# An antibody Fv against a YlxR domain-containing protein

The surface covered by this antibody is rich in positive charge. Arginines and a lysine sit on and around a helical stretch, with glutamates nearby and an uncharged loop alongside. It belongs to a YlxR domain-containing protein from Actinomycetota. Nothing here comes from a binding experiment: every structure and outcome is a prediction.

Target sequence: MRTCIGCRERSAPAGLLRVVLRDGDVVPDPDAALPGRGAWLHPACLETAERRKAFTRALRTTQAPSTSALRAYTARMSISVAMDAQGPTATPRPRSGQTG

Starting antibody: VH: DVQLQESGPSLVKPSQTLSLTCSVTGDSVTNDDWSWIRKFPGNRLEYMGYVDDRGTTTYNPSLKSRISITRDTSKNQYYLDLNSVTTEDTATYYCANLVFAYWGQGTLVTVSA VL: DIVLTQSPATLSVTPGNSVSLSCRASQSLQRHLHWYQQKSHESPRLLIKYISTLESGIPSRFSGSGSGTDFTLSINSVETEDFGMYFCQQSLGLVDTFGGGTKLEIK

A model of the two together, with the target as the first chain:
């Protein structure tokens, strides 16, 4: 069991994404194979983790590290899910007003 | 809908402790992180600190020796205590969640002899 | 501390015209810049988070842009309910800080 740094719920590791700090960036570690200090989060909790400054605390930085690689990774996960749900019609999912 | 309401004294003497209450309705105080912000005369805003969903606090270092933020989950409230106040602590005090999406109405606290 | 400098301090505008408000940071903020509105006798209201993401319920005439140390809040075709104070806020550092504000007033 691991704790998500965003929502702080305990979860089985299969539902969580490990991340590590590399050159000031938070990089995804989906195979949990990269050395160094890591943290775990639900992909959907990325914004919550940023708002709580959870990456700063968990990865021991003095300011929020860049999350651009992590955001790109989670966005590709969302695009893959949307394309699977749309079947043969390749219409992009409309952007919702959801803040999360 | 989540609503926040500040309450407490409007006048505090120098060297005393300023104590404020934020009453939260529409959600449990355990479901978010809750902060205090103050606005000085002249429109300067200052983040003071927060208490998280587990009761752990984080404070602005400029206030660290004087500030305490606590909560009471049974009353669905959280609190600000600011020790050893001076006239420079005169401000409008707001409670808000950590992401500043919900704010109280604000309460003016004047520190005056 | 990360200092945010807003300009101009006061901006007078006739309703229907468009305006831009500036926020400059003492260091790069990456994406960690947010905008708030505060009308007279009201609490601050989140308008825009992470430079350009409009908060739910905020009219589309509001937009945000910028990068690094330079950020702009734009209001296309100002309406009478838009007059008030506007603040930027950074969340990059451990300590959040706010700009000094821009007062938007009727010309």
């Amino acid at each position: 069991m691991r704790t998500c740094i965003g929502c702080r719920e305990r979860s089985a590791p299969a539902g969580l994404l490990r991340v590590v700090l590399r050159d000031g960036d938070v990089v995804p570690d989906p195979d949990a194979a990269l050395p160094g200090r890591g943290a775990w989060l639900h992909p959907a909790c990325l914004e919550t983790a940023e708002r709580r400054k959870a990456f700063t605390r968990a990865l021991r930085t003095t300011q929020a590290p860049s999350t651009s690689a992590l955001r790109a990774y989670t966005a590709r996960m969302s695009i893959s899910v949307a394309m699977d749900a749309q079947g043969p019609t390749a219409t992009p999912r409309p952007r919702s007003g959801q803040t999360g | 809908d989540v609503q926040l309401q500040e309450s407490g004294p409007s006048l505090v003497k120098p060297s005393q402790t300023l104590s404020l209450t934020c009453s939260v309705t529409g959600d449990s105080v355990t479901n978010d992180d809750w902060s205090w912000i103050r606005k000085f005369p002249g429109n300067r805003l200052e983040y003071m600190g927060y208490v998280d969903d587990r009761g752990t606090t984080t404070y602005n270092p400029s206030l660290k020796s004087r500030i305490s933020i606590t909560r009471d989950t049974s009353k669905n409230q959280y609190y600000l205590d600011l020790n050893s106040v001076t006239t420079e602590d005169t401000a409008t005090y707001y409670c808000a969640n950590l992401v500043f999406a919900y704010w109280g109405q604000g309460t003016l606290v004047t520190v005056s002899a | 501390d990360i200092v945010l400098t807003q300009s101009p301090a006061t901006l007078s505008v006739t309703p229907g015209n468009s305006v831009s408000l500036s926020c400059r940071a003492s260091q790069s903020l990456q994406r960690h810049l947010h905008w708030y509105q505060q009308k007279s006798h009201e609490s601050p209201r989140l308008l825009i988070k992470y430079i350009s993401t409009l908060e739910s319920g905020i009219p589309s005439r509001f937009s945000g842009s910028g990068s690094g140390t330079d950020f702009t809040l734009s209001i296309n075709s100002v309406e009478t309910e838009d007059f008030g104070m506007y603040f930027c806020q950074q969340s990059l550092g451990l300590v959040d800080t706010f700009g000094g504000g821009t007062k938007l007033e009727i010309k």

Numbering runs sequentially along each chain. Antibody residues are marked heavy or light, and all others belong to the target. Initially, the heavy chain faces R8, R51, R52 and R57, while the light chain meets E47, E50, R51, K53, Q63 and A64. Each variant is built on and compared with the parent sequence, meaning the best design so far.

## Heavy Y50F + heavy D52N + light L94F

Heavy Y50 hydrogen-bonds to R57, heavy D52 forms a salt bridge with R8, and light L94 grazes K53 and T62. These changes would impair recognition of the target: true?

True, recognition is predicted to suffer. The pose shifts, and all the new side chains merely brush their partners. Losing the hydroxyl and the negative charge plausibly costs grip on the arginines, though no single change can be blamed.

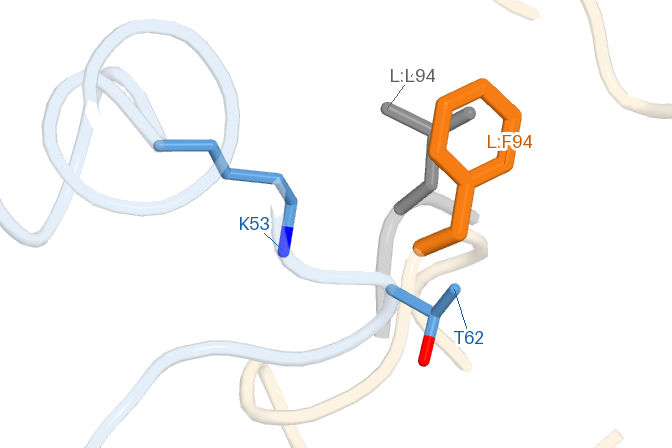
Light L94F beside target K53 and T62, with the old side chain gray, the new one orange and target residues blue. Throughout, dashed lines are the polar contacts of just the one model drawn; the discussion ignores those that don't recur across predictions.

## Heavy D52P + light L94G + light D96F

Heavy D52 pairs with R8, light L94 skims K53 and T62, and light D96 forms a salt bridge with K53. What is your verdict: help, hindrance or neither?

A large hindrance, by prediction. No reliable binding arrangement emerges. Removing carboxylates opposite a basic surface is a likely cause, and proline and glycine may also disturb the loops.

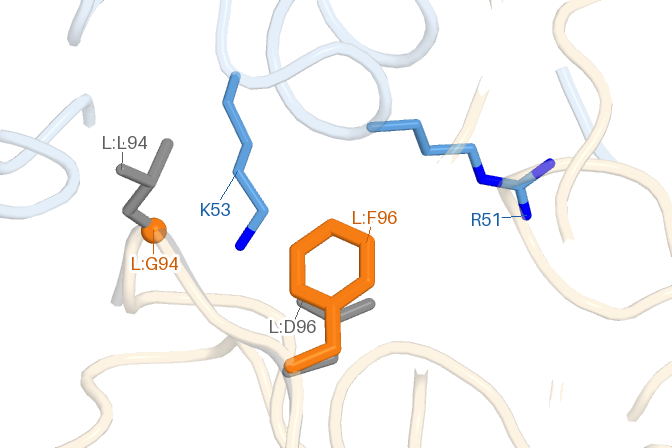
Light L94G and D96F overlaid on the parent's pose, with target R51 and K53.

## Heavy F100R

Heavy F100, in CDR-H3, makes no lasting contact with the target. Assume it becomes arginine. Is binding predicted to drop?

Yes, steeply, and the antibody finds no convincing placement. Direct contacts do not explain this; the phenylalanine may support the loop in this parent.

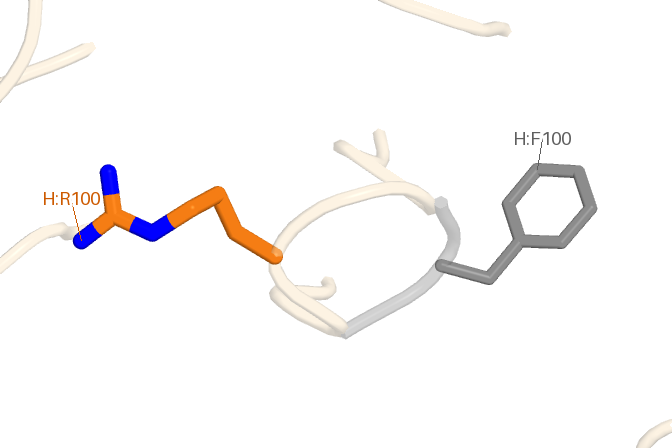
Heavy F100R overlaid on the parent's pose, with no target residue close enough to draw.

## Heavy Y50W

Heavy Y50, in CDR-H2, hydrogen-bonds to R57. With tryptophan there, what happens to binding?

Predicted binding increases, and this variant becomes the parent sequence. The hydrogen bond gives way to packing against R57. A broad indole ring suits arginine's flat, charged end, which probably repays the lost bond.

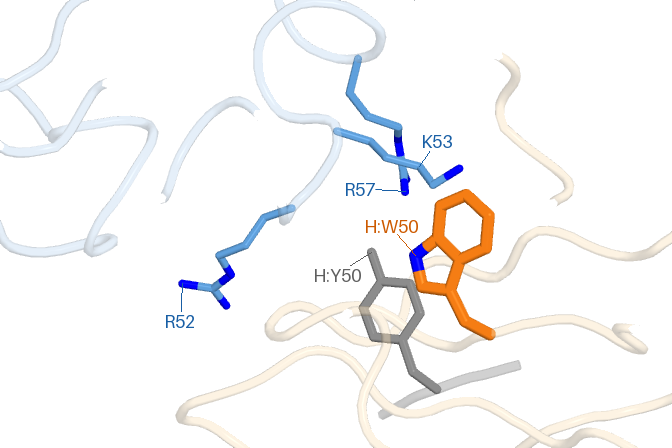
Heavy Y50W with target R52, K53 and R57.

## Light Q30N

Light Q30, in CDR-L1, hydrogen-bonds to the backbone of A64. Would the shorter asparagine strengthen the grip?

No, computed binding stays roughly where it was, and the parent stands. Asparagine only grazes A64, P65 and S66, so the original bond seems to contribute little.

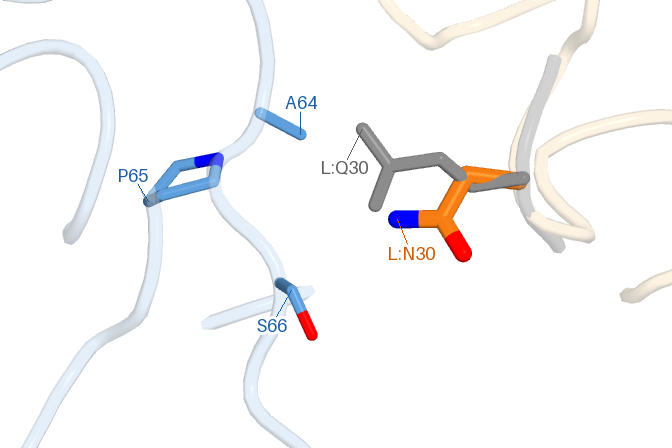
Light Q30N beside target A64, P65 and S66.

## Heavy T56S

Heavy T56, in CDR-H2, just brushes R57. True or false: serine here would impair recognition?

False, predicted recognition holds steady, and the change is not kept. Serine gains a hydrogen bond to R57, but an exposed bond may be worth little when water can supply the same.

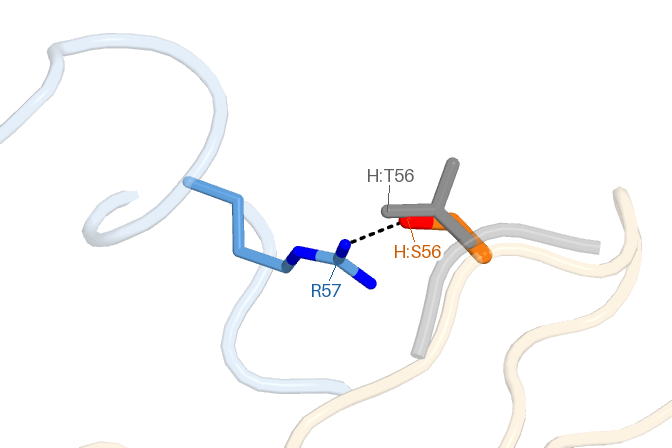
Heavy T56S with target R57.

## Heavy N31S + heavy D32S + heavy F100R

Heavy N31 and D32, in CDR-H1, make glancing contact with R52, while heavy F100 has no regular target partner. Do these changes help, hinder or do neither?

They help in the prediction, and all three enter the parent sequence. Heavy S32 still grazes R52, while heavy S31 and R100 make no lasting contact. Heavy V99 takes over from heavy L98 in packing against R52, suggesting that CDR-H3 settles differently.

Recall that heavy F100R alone was very damaging before heavy W50 arrived. Its effect apparently depends on its surroundings, and the credit here belongs to the combination.

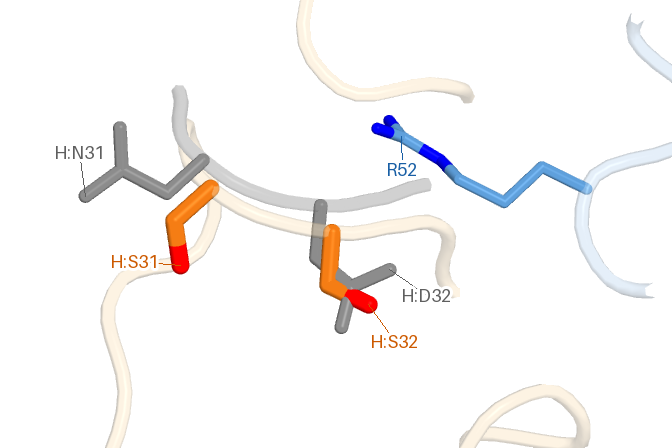
Heavy D32S and N31S with target R52.

## Heavy V99I

Heavy V99, in CDR-H3, rests against R51 and R52. Suppose it becomes isoleucine. Is binding expected to fall?

No, it is expected to stay level, so valine remains. Isoleucine covers the same arginines, and light Y50 gains a hydrogen bond to the R51 backbone. Either branched side chain seems adequate against their aliphatic stems.

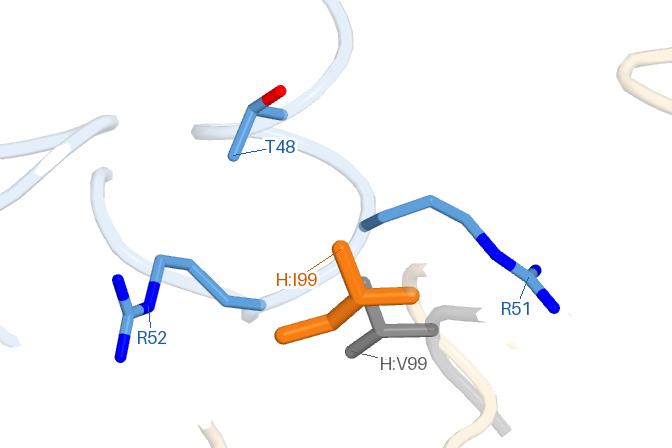
Heavy V99I with target T48, R51 and R52.

## Light L94Y

In the current parent, light L94 of CDR-L3 lies against K53 and target T56, and makes a backbone hydrogen bond to K53. What does tyrosine do to binding?

Modelled binding decreases. Tyrosine keeps the contact with target T56 but loses both the packing and the bond with K53. Its rigid ring probably fits poorly beside the lysine.

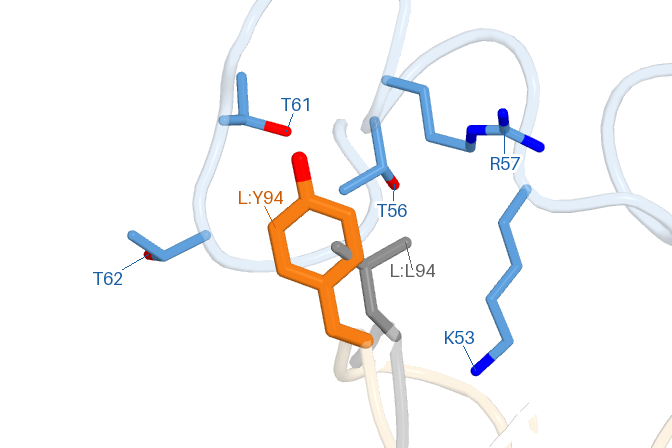
Light L94Y with target K53, T56, R57, T61 and T62.

## Heavy T56S

Heavy T56 now has no persistent contact with the target. Would serine tighten the grip in this setting?

No, predicted binding is about the same, and threonine stays. Serine makes no lasting contact either, so this position appears peripheral.

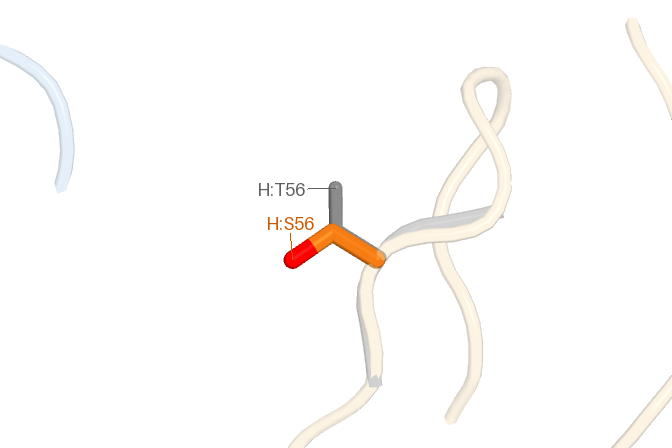
Heavy T56S, with no target residue near enough to show.

## Heavy S32D + heavy T56S + heavy V99I

Heavy S32 grazes R52, heavy T56 has no steady partner, and heavy V99 lies against R51 and R52. Together these changes would impair recognition: is that so?

It is, according to the prediction. Heavy D32 and S56 make no steady contact, and heavy I99 packs and bonds with R51 but loses its packing with R52. Since the other changes were neutral individually, suspicion falls on restoring the aspartate, although a joint effect remains possible.

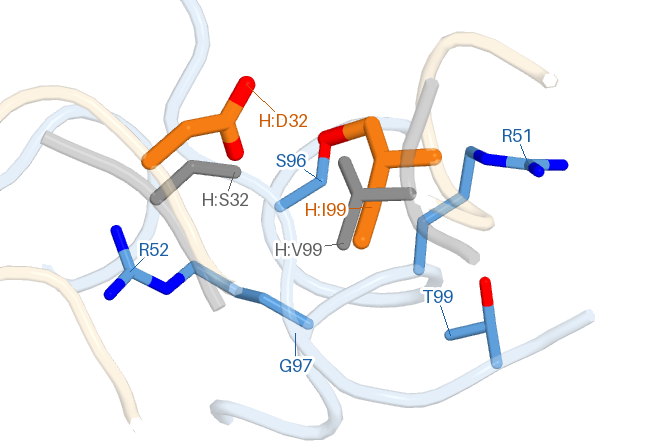
Heavy V99I and S32D with target R51, R52, S96, G97 and T99.

## Heavy S32A + light S91M + light G93R

Heavy S32 brushes R52, light S91 brushes K53, and the backbone of light G93 hydrogen-bonds to K53. Your verdict: help, hindrance or neither?

A severe predicted hindrance, leaving no trustworthy model of the complex. Larger side chains may crowd the loop around K53, and arginine would bring a like charge close to it. Their separate effects are unknown.

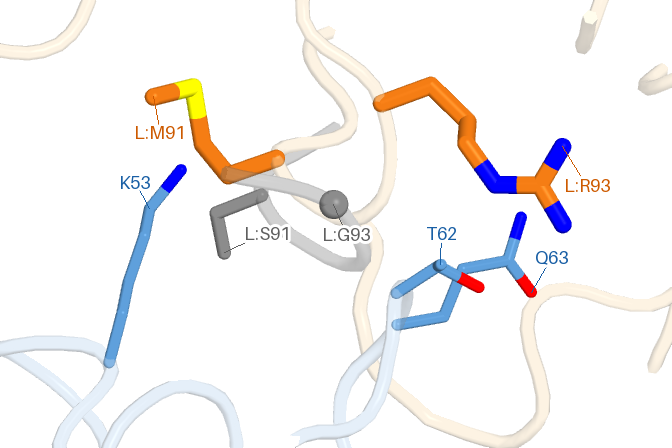
Light S91M and G93R overlaid on the parent's pose, with target K53, T62 and Q63.

## Heavy A101G

Heavy A101, in CDR-H3, has no regular target contact. If it becomes glycine, is binding predicted to drop?

No, it should stay level, and the parent is retained. Glycine only skims R51, so the methyl group seems to matter little.

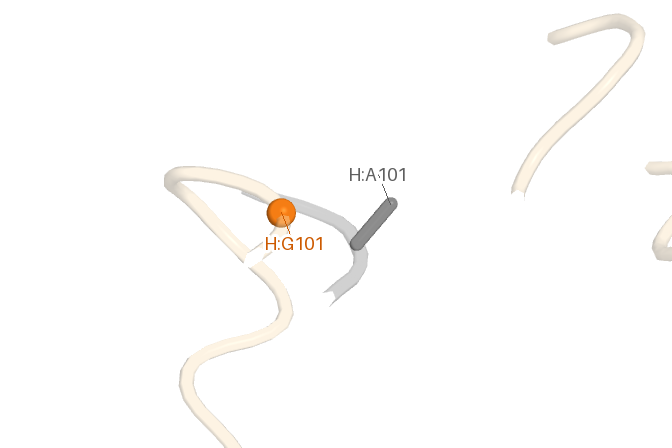
Heavy A101G, with no target residue within drawing range.

## Light L94M

Light L94 sits against K53 and target T56, its backbone bonded to K53. Put methionine there, and what happens?

Computed binding stays put, so leucine remains. Methionine packs against the same residues, and a backbone bond to K53 now comes from light S91 instead. A flexible aliphatic chain apparently fits where tyrosine's ring does not.

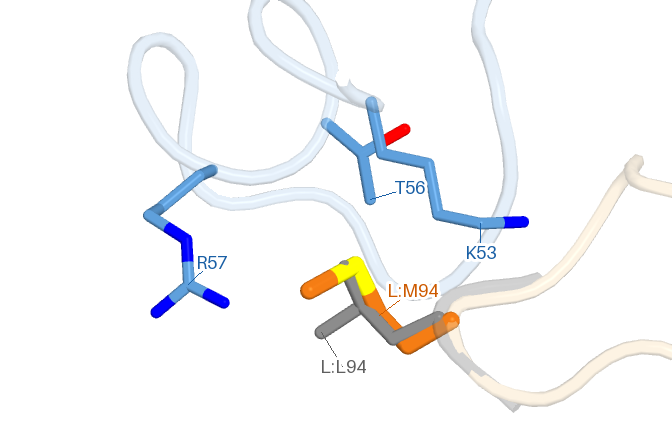
Light L94M with target K53, T56 and R57.

## Heavy S32Q + light Q27S + light L92F

Heavy S32 grazes R52, and light Q27 hydrogen-bonds to Q63. Light L92 nestles against Q63 and A64, bonding backbone to backbone with A64. Would these changes strengthen the grip?

No, the predicted grip is far weaker, and the antibody adopts a different pose. Light F92 lands on E47 and R51, light S27 loses steady contact, and heavy Q32 grazes R10. The hold on the Q63–A64 loop may help position the whole antibody, though no change is isolated.

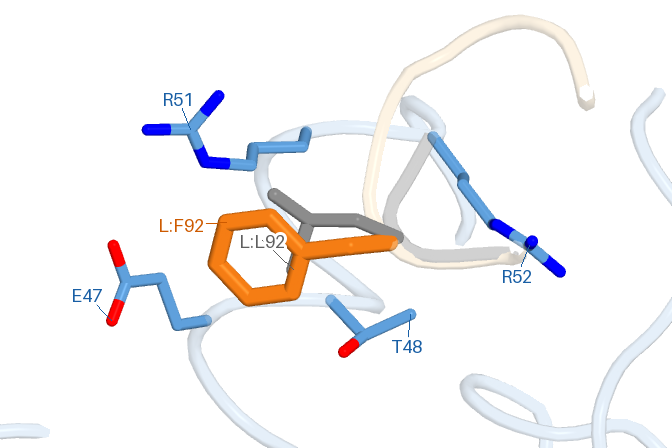
Light L92F with target E47, T48, R51 and R52, the parent overlaid on the variant's pose.

## Light Q30T + light K49N + light D96Y

Light Q30 bonds to the A64 backbone, light K49 in the framework now only brushes E47, and light D96 pairs with K53. True or false: these changes would impair recognition?

True, predicted recognition is greatly impaired. Light T30 loses steady contact, light N49 grazes R51, and light Y96 lies against K53 without balancing its charge. A backbone bond to K53 passes from light L94 to light S91. The lost salt bridge is the likeliest cause, since losing the light Q30 bond was tolerated earlier.

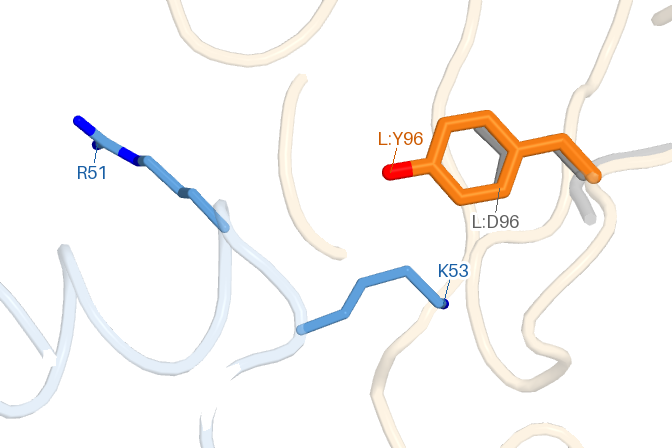
Light D96Y with target R51 and K53.

## Heavy D52K

Heavy D52, in CDR-H2, forms its salt bridge with R57 in this parent. Is lysine a help, a hindrance or neither?

A major hindrance in the computation, with no dependable pose. Reversing the charge probably turns attraction into repulsion beside R57 and R8.

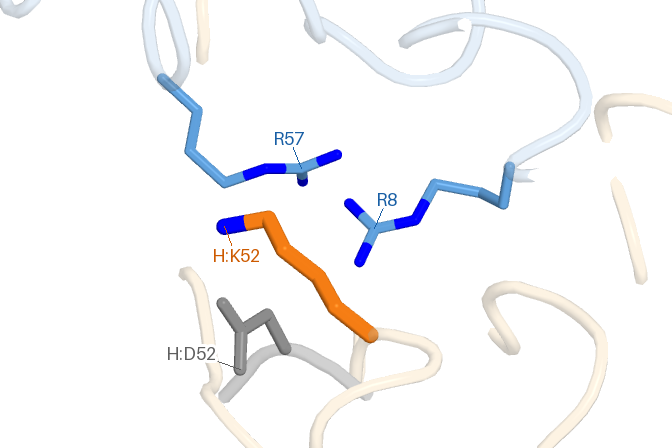
Heavy D52K with target R8 and R57.

## Light D96I

Light D96, in CDR-L3, forms a salt bridge with K53. Assume isoleucine replaces it. Is binding predicted to drop?

Yes, sharply, and no credible complex forms. This change stands alone, and every variant lacking this aspartate fares far worse, suggesting that K53 needs a negative partner.

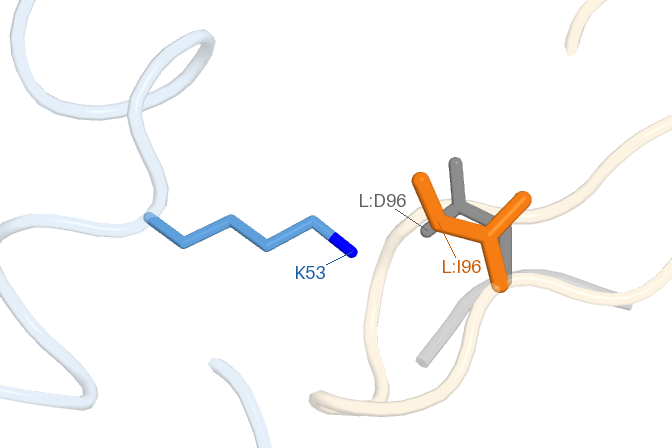
Light D96I overlaid on the parent's pose, with target K53.

## What this target wants

The best design carries heavy N31S + D32S + Y50W + F100R, with the light chain unchanged. Its modelled interface is confident, and its predicted binding is far better than at the start.

Final sequence: VH: DVQLQESGPSLVKPSQTLSLTCSVTGDSVTSSDWSWIRKFPGNRLEYMGWVDDRGTTTYNPSLKSRISITRDTSKNQYYLDLNSVTTEDTATYYCANLVRAYWGQGTLVTVSA VL: DIVLTQSPATLSVTPGNSVSLSCRASQSLQRHLHWYQQKSHESPRLLIKYISTLESGIPSRFSGSGSGTDFTLSINSVETEDFGMYFCQQSLGLVDTFGGGTKLEIK

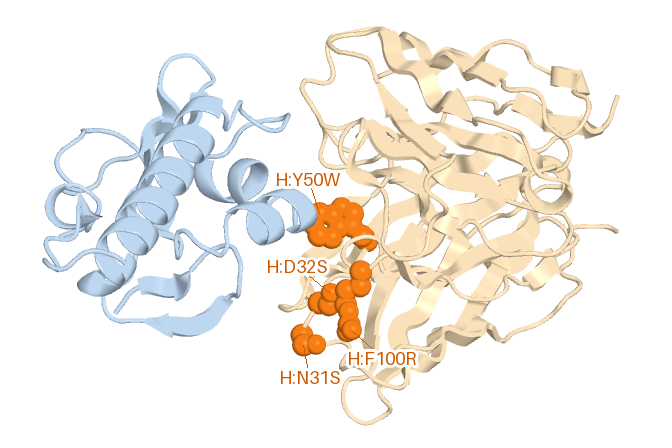
The final complex, target pale blue and antibody pale orange, with side chains that differ from the start as orange spheres.

The predictions favor carboxylates facing the basic residues, above all light D96 at K53 and heavy D52 at R57. Heavy D33 and D53 also pair with R52, and heavy D53 with R8, though neither is varied. Acid is not welcome everywhere, since the best design has serine at heavy 32.

Around these charges, the models favor tryptophan at heavy 50 against R57, valine or isoleucine at heavy 99 against R51 and R52, and leucine or methionine at light 94. Light Q27 and L92 hold the Q63–A64 loop, while light G93 bonds to K53 through its backbone. Heavy 56 and 101 and light 30 tolerate conservative changes.

The predictions argue against removing or reversing the key negative charges, placing an aromatic ring at light 94, or adding bulk at light 91 to 93, though that last warning rests on combined changes. They support heavy R100 only in the company of heavy S31, S32 and W50.